Student: What stands out at this site on the archaeal ubiquitin-like domain-containing protein?

Tutor: A loop proline, whose ring offers a nonpolar surface and whose backbone carbonyl can accept a hydrogen bond. Every structure and binding outcome here is a prediction from a modeled interface, not a measurement.

Student: The target is MGSEFNITVIVSSSSKEVTLAVTDSNSVNSIMETLVETLHLSQKYVLTDDSNRILSGSLTCSDCGFHEGSKLLLIPDPTGGFYS

The starting antibody Fv is VH: EVQLQESGPSLVKPSQTLSLTCSVTGDSISNGFWSWIRKFPGNKLEYMGYIHSSGSTKYHPSLKSRISITRDTSKNQHYLQLSSVTTEDTATYYCANELGAYWGEGTLVTVSA VL: DIVLTQSPATLSVTPGDSVSLSCRASQSVSTNLHWYQQKSHESPRLLIKYAKILNSGIPSRFSGSGSGTDFTLSINSVETEDFGMYFCQQFTKGRSTFGGGTKLEIK

Here is the predicted structure of the unmutated complex.
């Protein structure tokens, strides 16, 4: 089991922060599922890194280079849409 | 570091098709959205459209009949084609990622007889 | 389409002044509004994203505020390198428009 570390997700609409415990093997999709549930999102969102790249859902935390204290930005999906 | 670079002709004749290439390094065009924007004389910016990583596109309504944005993921390039150009299409053309954090250097395209 | 109206068109100031630039949207864009600086012969430079979030590498004298239809870019203590054009951009539901710009010039 990989070591857990904390990342912080900043919500673009409110500037509020959500801290998540993740491991290197967790995927961006699993992080997004947790955020949808925790924040009760109905509108589609995507996750971006400090370089302003939209992160593919299949990437792992290791693939993204996340580490303890990494900050991410949760933005509305630019194309719009809703979770069903 | 993400870098974008436009390439193509600087002079195009009226009624012809303007074709530009955006070469991307430091990120894959298989993720996110990749955009074309132009700046007219007089500092007016117009968002022309994008290609999504899925291959789908969305275009400015005024350009819809004349514009095509395509890609070649193996070359990490995306392309702008604008048909039936007039002198009103003279502008500096930029490619950018969809969040506008990275822009190419821009290329001036003059449409003149 | 959503029209972005920037005011003033030109703002003449001396270095050290603090200024505010306005961007008003014809309909709500929530916080999907971004601010750019563009100097002559350069590409646009992203300053503020999502109305209030400072882009990485941008000096802290820049800040943004607003939501919905009324947005402000503030520059605390203008420096000589800050002169140039400022544009707002909205990007909602796969469509984007830009404001007409504000020129910040030396008095």
């Amino acid at each position: 089991m990989g070591s857990e570390f904390n990342i912080t997700v900043i919500v673009s609409s409110s500037s509020k922060e959500v801290t998540l415990a993740v491991t290197d093997s967790n995927s961006v999709n699993s992080i997004m599922e947790t955020l949808v549930e925790t924040l009760h999102l109905s509108q589609k969102y995507v996750l971006t890194d400090d370089s302003n790249r939209i992160l593919s859902g299949s990437l792992t935390c290791s693939d993204c280079g996340f580490h303890e204290g990494s900050k991410l930005l949760l933005i509305p999906d630019p194309t719009g849409g809703f979770y069903s | 570091e993400v870098q974008l670079q436009e390439s193509g002709p600087s002079l195009v004749k009226p009624s012809q098709t303007l074709s530009l290439t955006c070469s991307v390094t430091g990120d894959s065009i298989s993720n996110g959205f990749w955009s074309w924007i132009r700046k007219f004389p007089g500092n007016k910016l117009e968002y022309m459209g994008y290609i999504h990583s899925s291959g789908s596109t969305k275009y400015h309504p005024s350009l819809k009949s004349r514009i095509s944005i395509t890609r070649d993921t193996s070359k990490n390039q995306h392309y702008l084609q604008l048909s039936s150009v007039t002198t009103e299409d003279t502008a500096t053309y930029y490619c950018a990622n969809e969040l506008g954090a990275y822009w190419g250097e821009g290329t001036l395209v003059t449409v003149s007889a | 389409d959503i029209v972005l109206t920037q005011s003033p068109a030109t703002l003449s100031v001396t270095p050290g002044d603090s200024v505010s630039l306005s961007c008003r949207a014809s309909q709500s864009v929530s916080t999907n509004l971004h601010w750019y600086q563009q100097k002559s012969h350069e590409s646009p430079r992203l300053l503020i994203k999502y109305a209030k979030i400072l882009n990485s590498g941008i000096p802290s004298r820049f800040s943004g505020s607003g939501s919905g239809t009324d947005f402000t870019l503030s520059i605390n203590s203008v420096e000589t390198e800050d002169f140039g054009m400022y544009f707002c951009q909205q990007f909602t539901k796969g469509r984007s428009t830009f404001g007409g710009g504000t020129k910040l010039e030396i008095k």

How do they meet?

Tutor: H: and L: mark the heavy and light chains, each numbered sequentially, and unprefixed residues are the target's. CDR-L3 meets that proline, P78, while CDR-L2 covers S12 and the strand residues L73 and I75. The heavy chain reaches N52, R53, I54 and T79. Each round builds on the baseline, the best design so far.

Student: What does L:N55->D do?

Tutor: It is predicted to be neutral, so the baseline stays. Either side chain in this CDR-L2 position hydrogen-bonds to N52, though H:D27 loses touch with R53. The added charge brings no apparent gain.

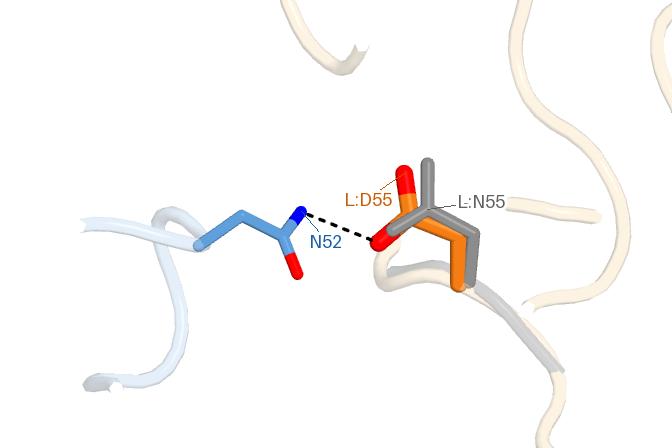
L:N55->D beside N52, with the old side chain gray, the new one orange and target residues blue. Throughout, dashed lines are the polar contacts of just the one model drawn; a bond that most other predictions lack is treated as absent in the text.

Student: And H:N31->T with L:Y50->Q?

Tutor: The pair is also predicted to be neutral and is not kept. In CDR-H1, position 31 gives up faint contact with I54 and S56. In CDR-L2, glutamine still rests against S12 and I75, losing L73 but hydrogen-bonding to S12, perhaps an even trade.

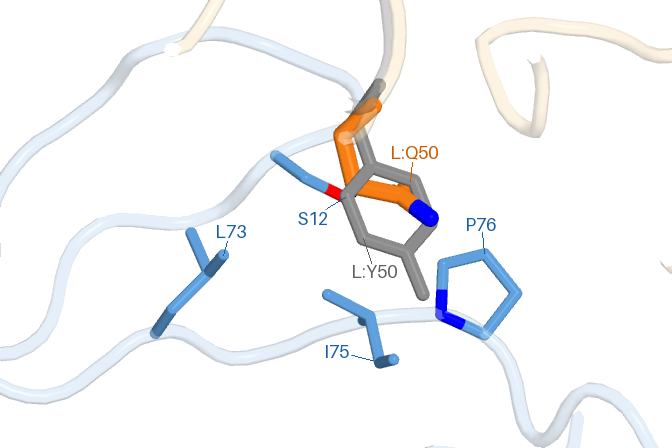
L:Y50->Q with S12, L73, I75 and P76.

Student: What about H:F33->Y, in CDR-H1?

Tutor: That variant is predicted to bind more weakly. Phenylalanine lies against I54, P78 and T79. Tyrosine keeps the latter two and hydrogen-bonds to the T79 backbone, but H:Y50 loses T79. The hydroxyl may be awkward to accommodate here.

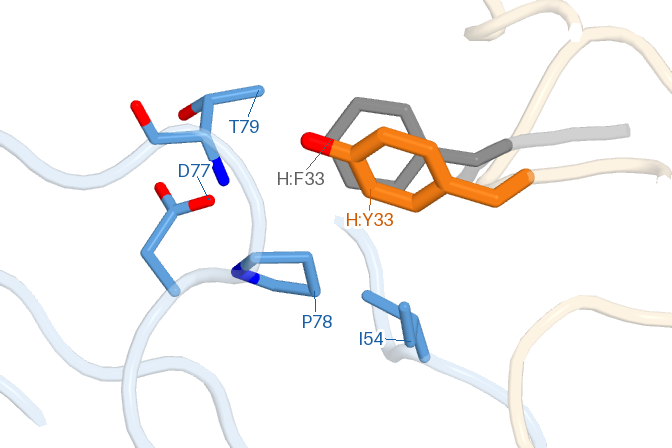
H:F33->Y with I54, D77, P78 and T79.

Student: How does L:G94->Y fare?

Tutor: It is computed to be unfavorable. This CDR-L3 glycine makes a backbone-to-backbone hydrogen bond with P78, whereas tyrosine finds no lasting contact, and L:I53 slips off L73. Glycine may permit a loop shape that larger residues resist.

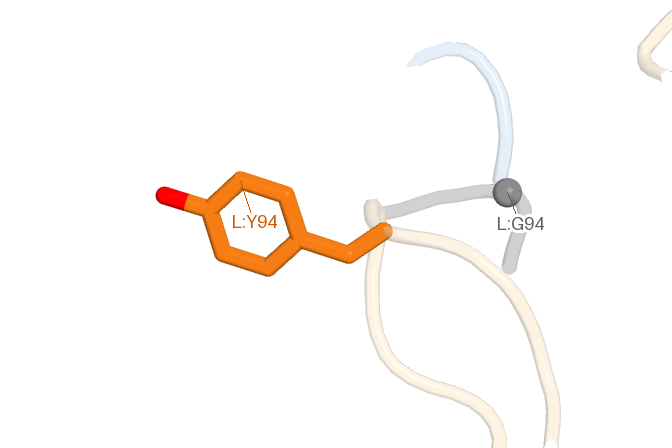
L:G94->Y, with the old binder laid onto the new pose and no target residue close enough to draw.

Student: What happens with L:I53->F, in CDR-L2?

Tutor: The design is predicted to bind more tightly and becomes the baseline. Phenylalanine retains isoleucine's contacts with S12 and L73 and extends to I10, plausibly covering more nonpolar strand surface. Elsewhere, L:K52 gains a hydrogen bond to S15, and H:L99 leaves I75.

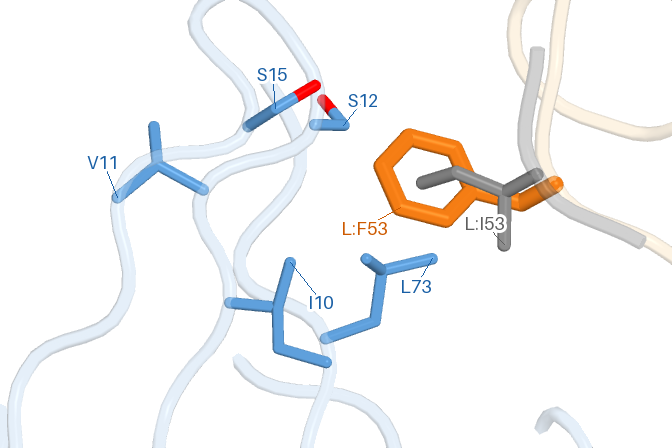
L:I53->F with I10, V11, S12, S15 and L73.

Student: Suppose we combine H:E98->R and L:Y50->M.

Tutor: Together they are predicted to be strongly deleterious. Before, H:E98 in CDR-H3 rests on I54, and L:Y50 on S12 and I75. Afterwards, the complex cannot be modeled reliably, so contacts offer no explanation. The charge reversal, the lost ring or both could be responsible.

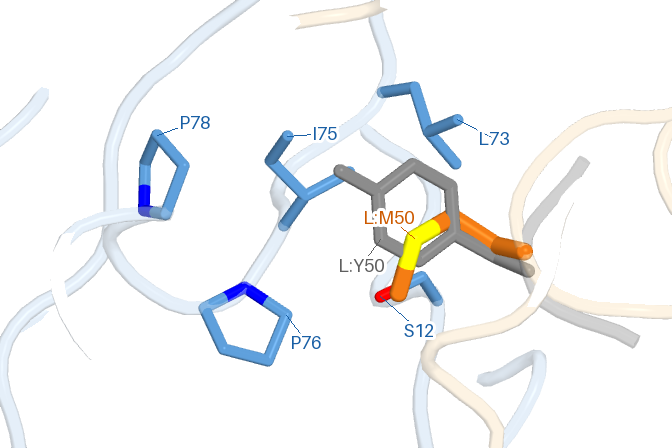
L:Y50->M with S12, L73, I75, P76 and P78.

Student: And H:Y50->W alongside H:L99->F?

Tutor: The prediction is neutral, leaving the baseline unchanged. In CDR-H2, tryptophan exchanges T79 for F82, and in CDR-H3, phenylalanine exchanges N52 for I54 and T79. H:E98 picks up R53 while H:F33 loses P78. The larger rings seem merely to redistribute contact.

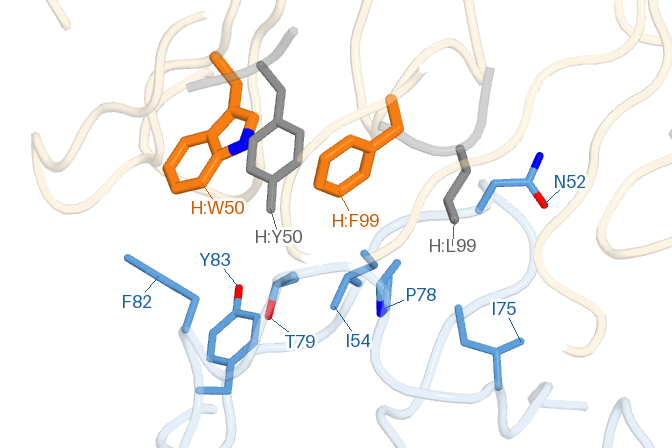
H:L99->F and H:Y50->W with N52, I54, I75, P78, T79, F82 and Y83.

Student: What comes of L:F91->Y, in CDR-L3?

Tutor: This substitution is computed to be unfavorable. Phenylalanine sits against P78, but tyrosine makes no stable contact, and the backbone bond from L:K93 to P78 disappears. A new hydrogen bond from L:T31 to the S12 backbone evidently cannot compensate. The hydroxyl may disturb the fit around the proline.

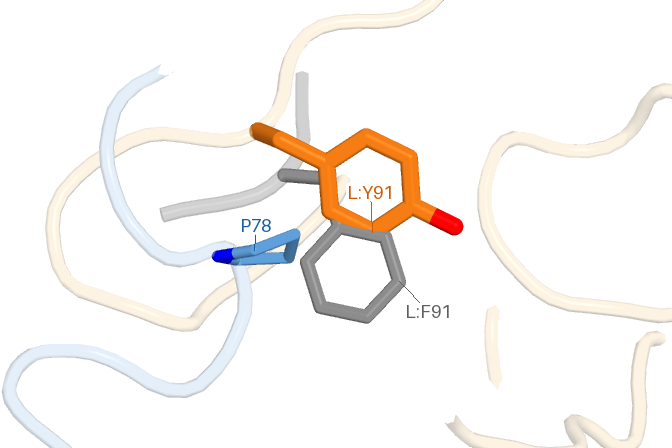
L:F91->Y beside P78.

Student: How about H:A101->S with L:G94->Q?

Tutor: Weaker binding is predicted. The CDR-H3 serine keeps alanine's contact with N52 and adds a hydrogen bond to the S51 backbone. However, positions 93 and 94 of the light chain both lose their bonds to P78, and H:Y50 loses T79. The earlier tyrosine result casts suspicion on replacing glycine, though this round cannot separate the substitutions.

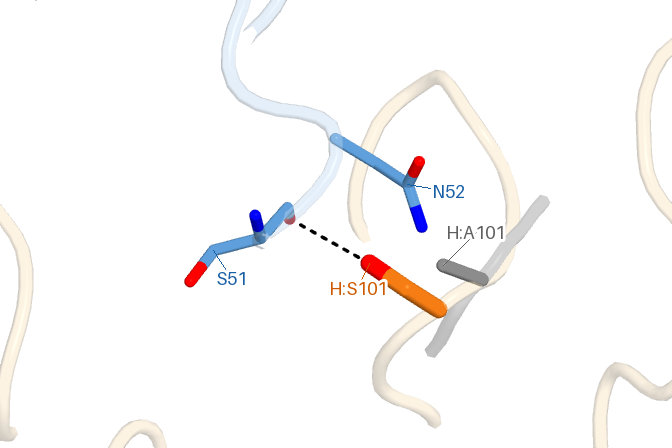
H:A101->S with S51 and N52.

Student: What do H:E98->Q and L:K93->N do together?

Tutor: They are predicted to be beneficial, and both join the baseline. Glutamine still rests on I54, asparagine preserves the backbone bond to P78, and H:L99 regains I75. Each swaps a charge for an amide, which may cost less to bury, but neither can be credited alone.

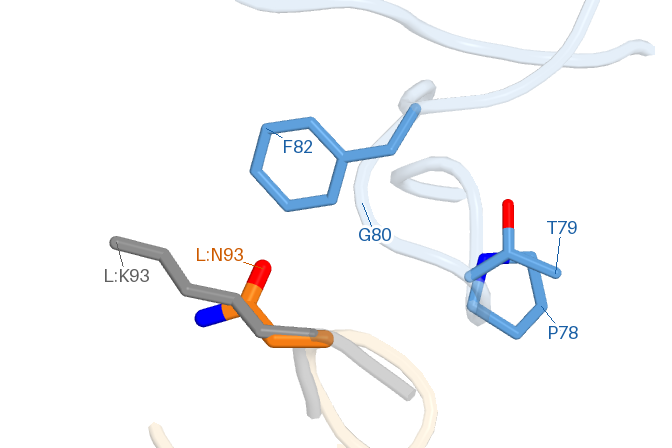
L:K93->N with P78, T79, G80 and F82.

Student: And L:T92->Q, in CDR-L3?

Tutor: It is computed to be favorable and is carried forward. Threonine and glutamine both just graze P78, so the contacts do not explain the gain.

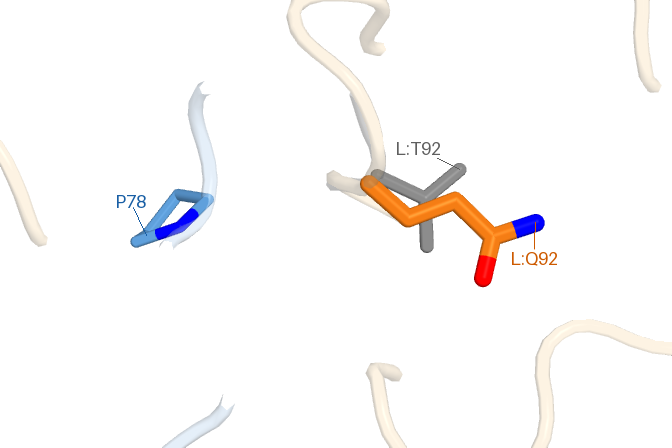
L:T92->Q beside P78.

Student: What does H:N31->T do by itself?

Tutor: It is predicted to be neutral and is left out. Asparagine brushes S56, and threonine brushes both I54 and S56, probably too lightly to matter.

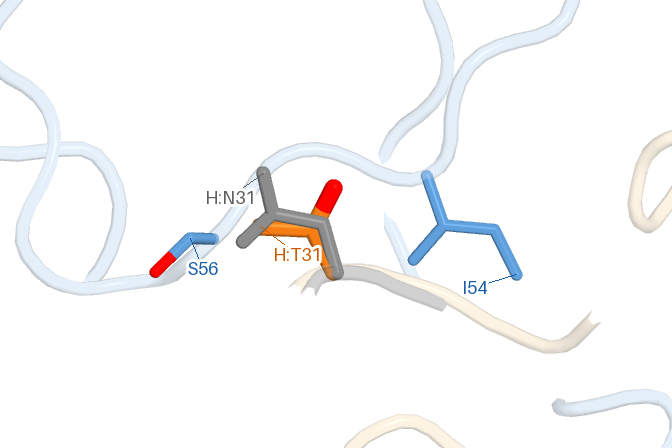
H:N31->T with I54 and S56.

Student: What about L:K52->S, in CDR-L2?

Tutor: Here too the prediction is neutral, and lysine stays. Serine loses the hydrogen bond to S15 and makes no other steady contact. That bond seems to contribute little, perhaps because water can replace it.

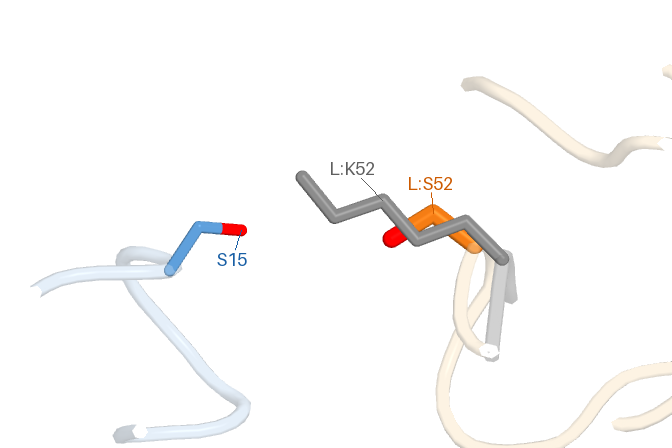
L:K52->S beside S15.

Student: How does H:F33->L fare?

Tutor: Tighter binding is predicted, making this the new baseline. Leucine holds P78 and T79 but releases I54, and H:L99 leaves I75. Tyrosine also lost I54, so that contact cannot explain their opposite outcomes. A smaller, wholly nonpolar side chain may simply fit this loop better.

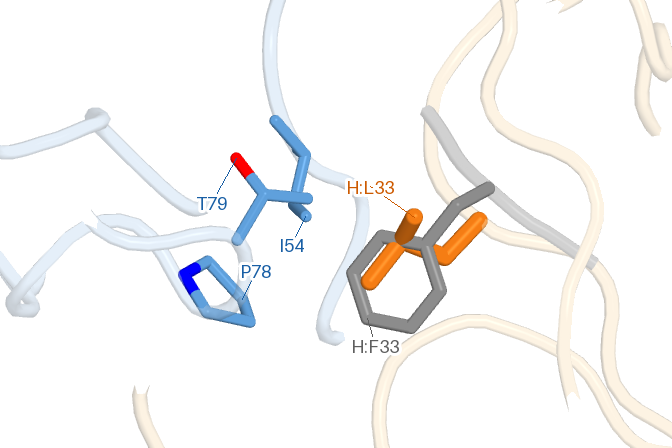
H:F33->L with I54, P78 and T79.

Student: And L:F53->S?

Tutor: It is computed to be strongly unfavorable. The ring covers I10, S12 and L73, whereas serine hardly reaches even L73. The order here, phenylalanine above isoleucine and far above serine, suggests that this patch rewards broad nonpolar coverage.

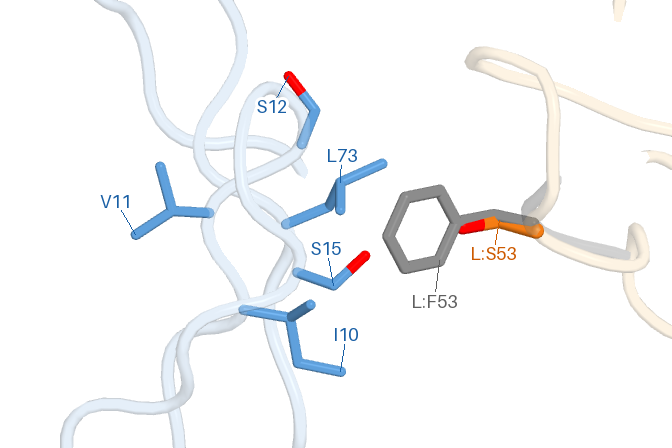
L:F53->S with I10, V11, S12, S15 and L73.

Student: Which design comes out best overall?

Tutor: The one carrying H:F33->L, H:E98->Q, L:I53->F, L:T92->Q and L:K93->N. It is predicted to bind far more tightly than the start, with a confidently modeled interface.

Its sequence is VH: EVQLQESGPSLVKPSQTLSLTCSVTGDSISNGLWSWIRKFPGNKLEYMGYIHSSGSTKYHPSLKSRISITRDTSKNQHYLQLSSVTTEDTATYYCANQLGAYWGEGTLVTVSA VL: DIVLTQSPATLSVTPGDSVSLSCRASQSVSTNLHWYQQKSHESPRLLIKYAKFLNSGIPSRFSGSGSGTDFTLSINSVETEDFGMYFCQQFQNGRSTFGGGTKLEIK

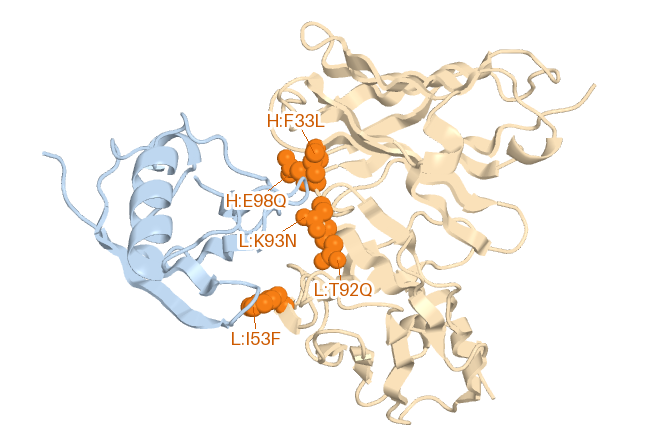
The whole final complex, with the target pale blue, the binder pale orange and side chains that differ from the start as orange spheres.

Student: So what does this target want from a binder?

Tutor: The predictions favor a large nonpolar side chain, L:F53, over I10, S12 and L73, with L:Y50 alongside reaching I75. Around P78 and T79, they favor H:L33 and L:F91, plus L:G94 in a loop whose backbone bonds to the proline. The amides H:Q98 and L:N93 are favored as a pair, and L:Q92 for reasons that remain unclear. N52 keeps its hydrogen bonds to L:K49 and L:N55, while H:N31 and L:K52 appear tolerant of change.

They argue against a small polar residue at light position 53, tyrosine at heavy 33 or light 91, replacing L:G94 with something bulky, and combining H:R98 with L:M50. A new hydrogen bond is a poor bargain in these models when it comes with weakened contact at the P78 loop.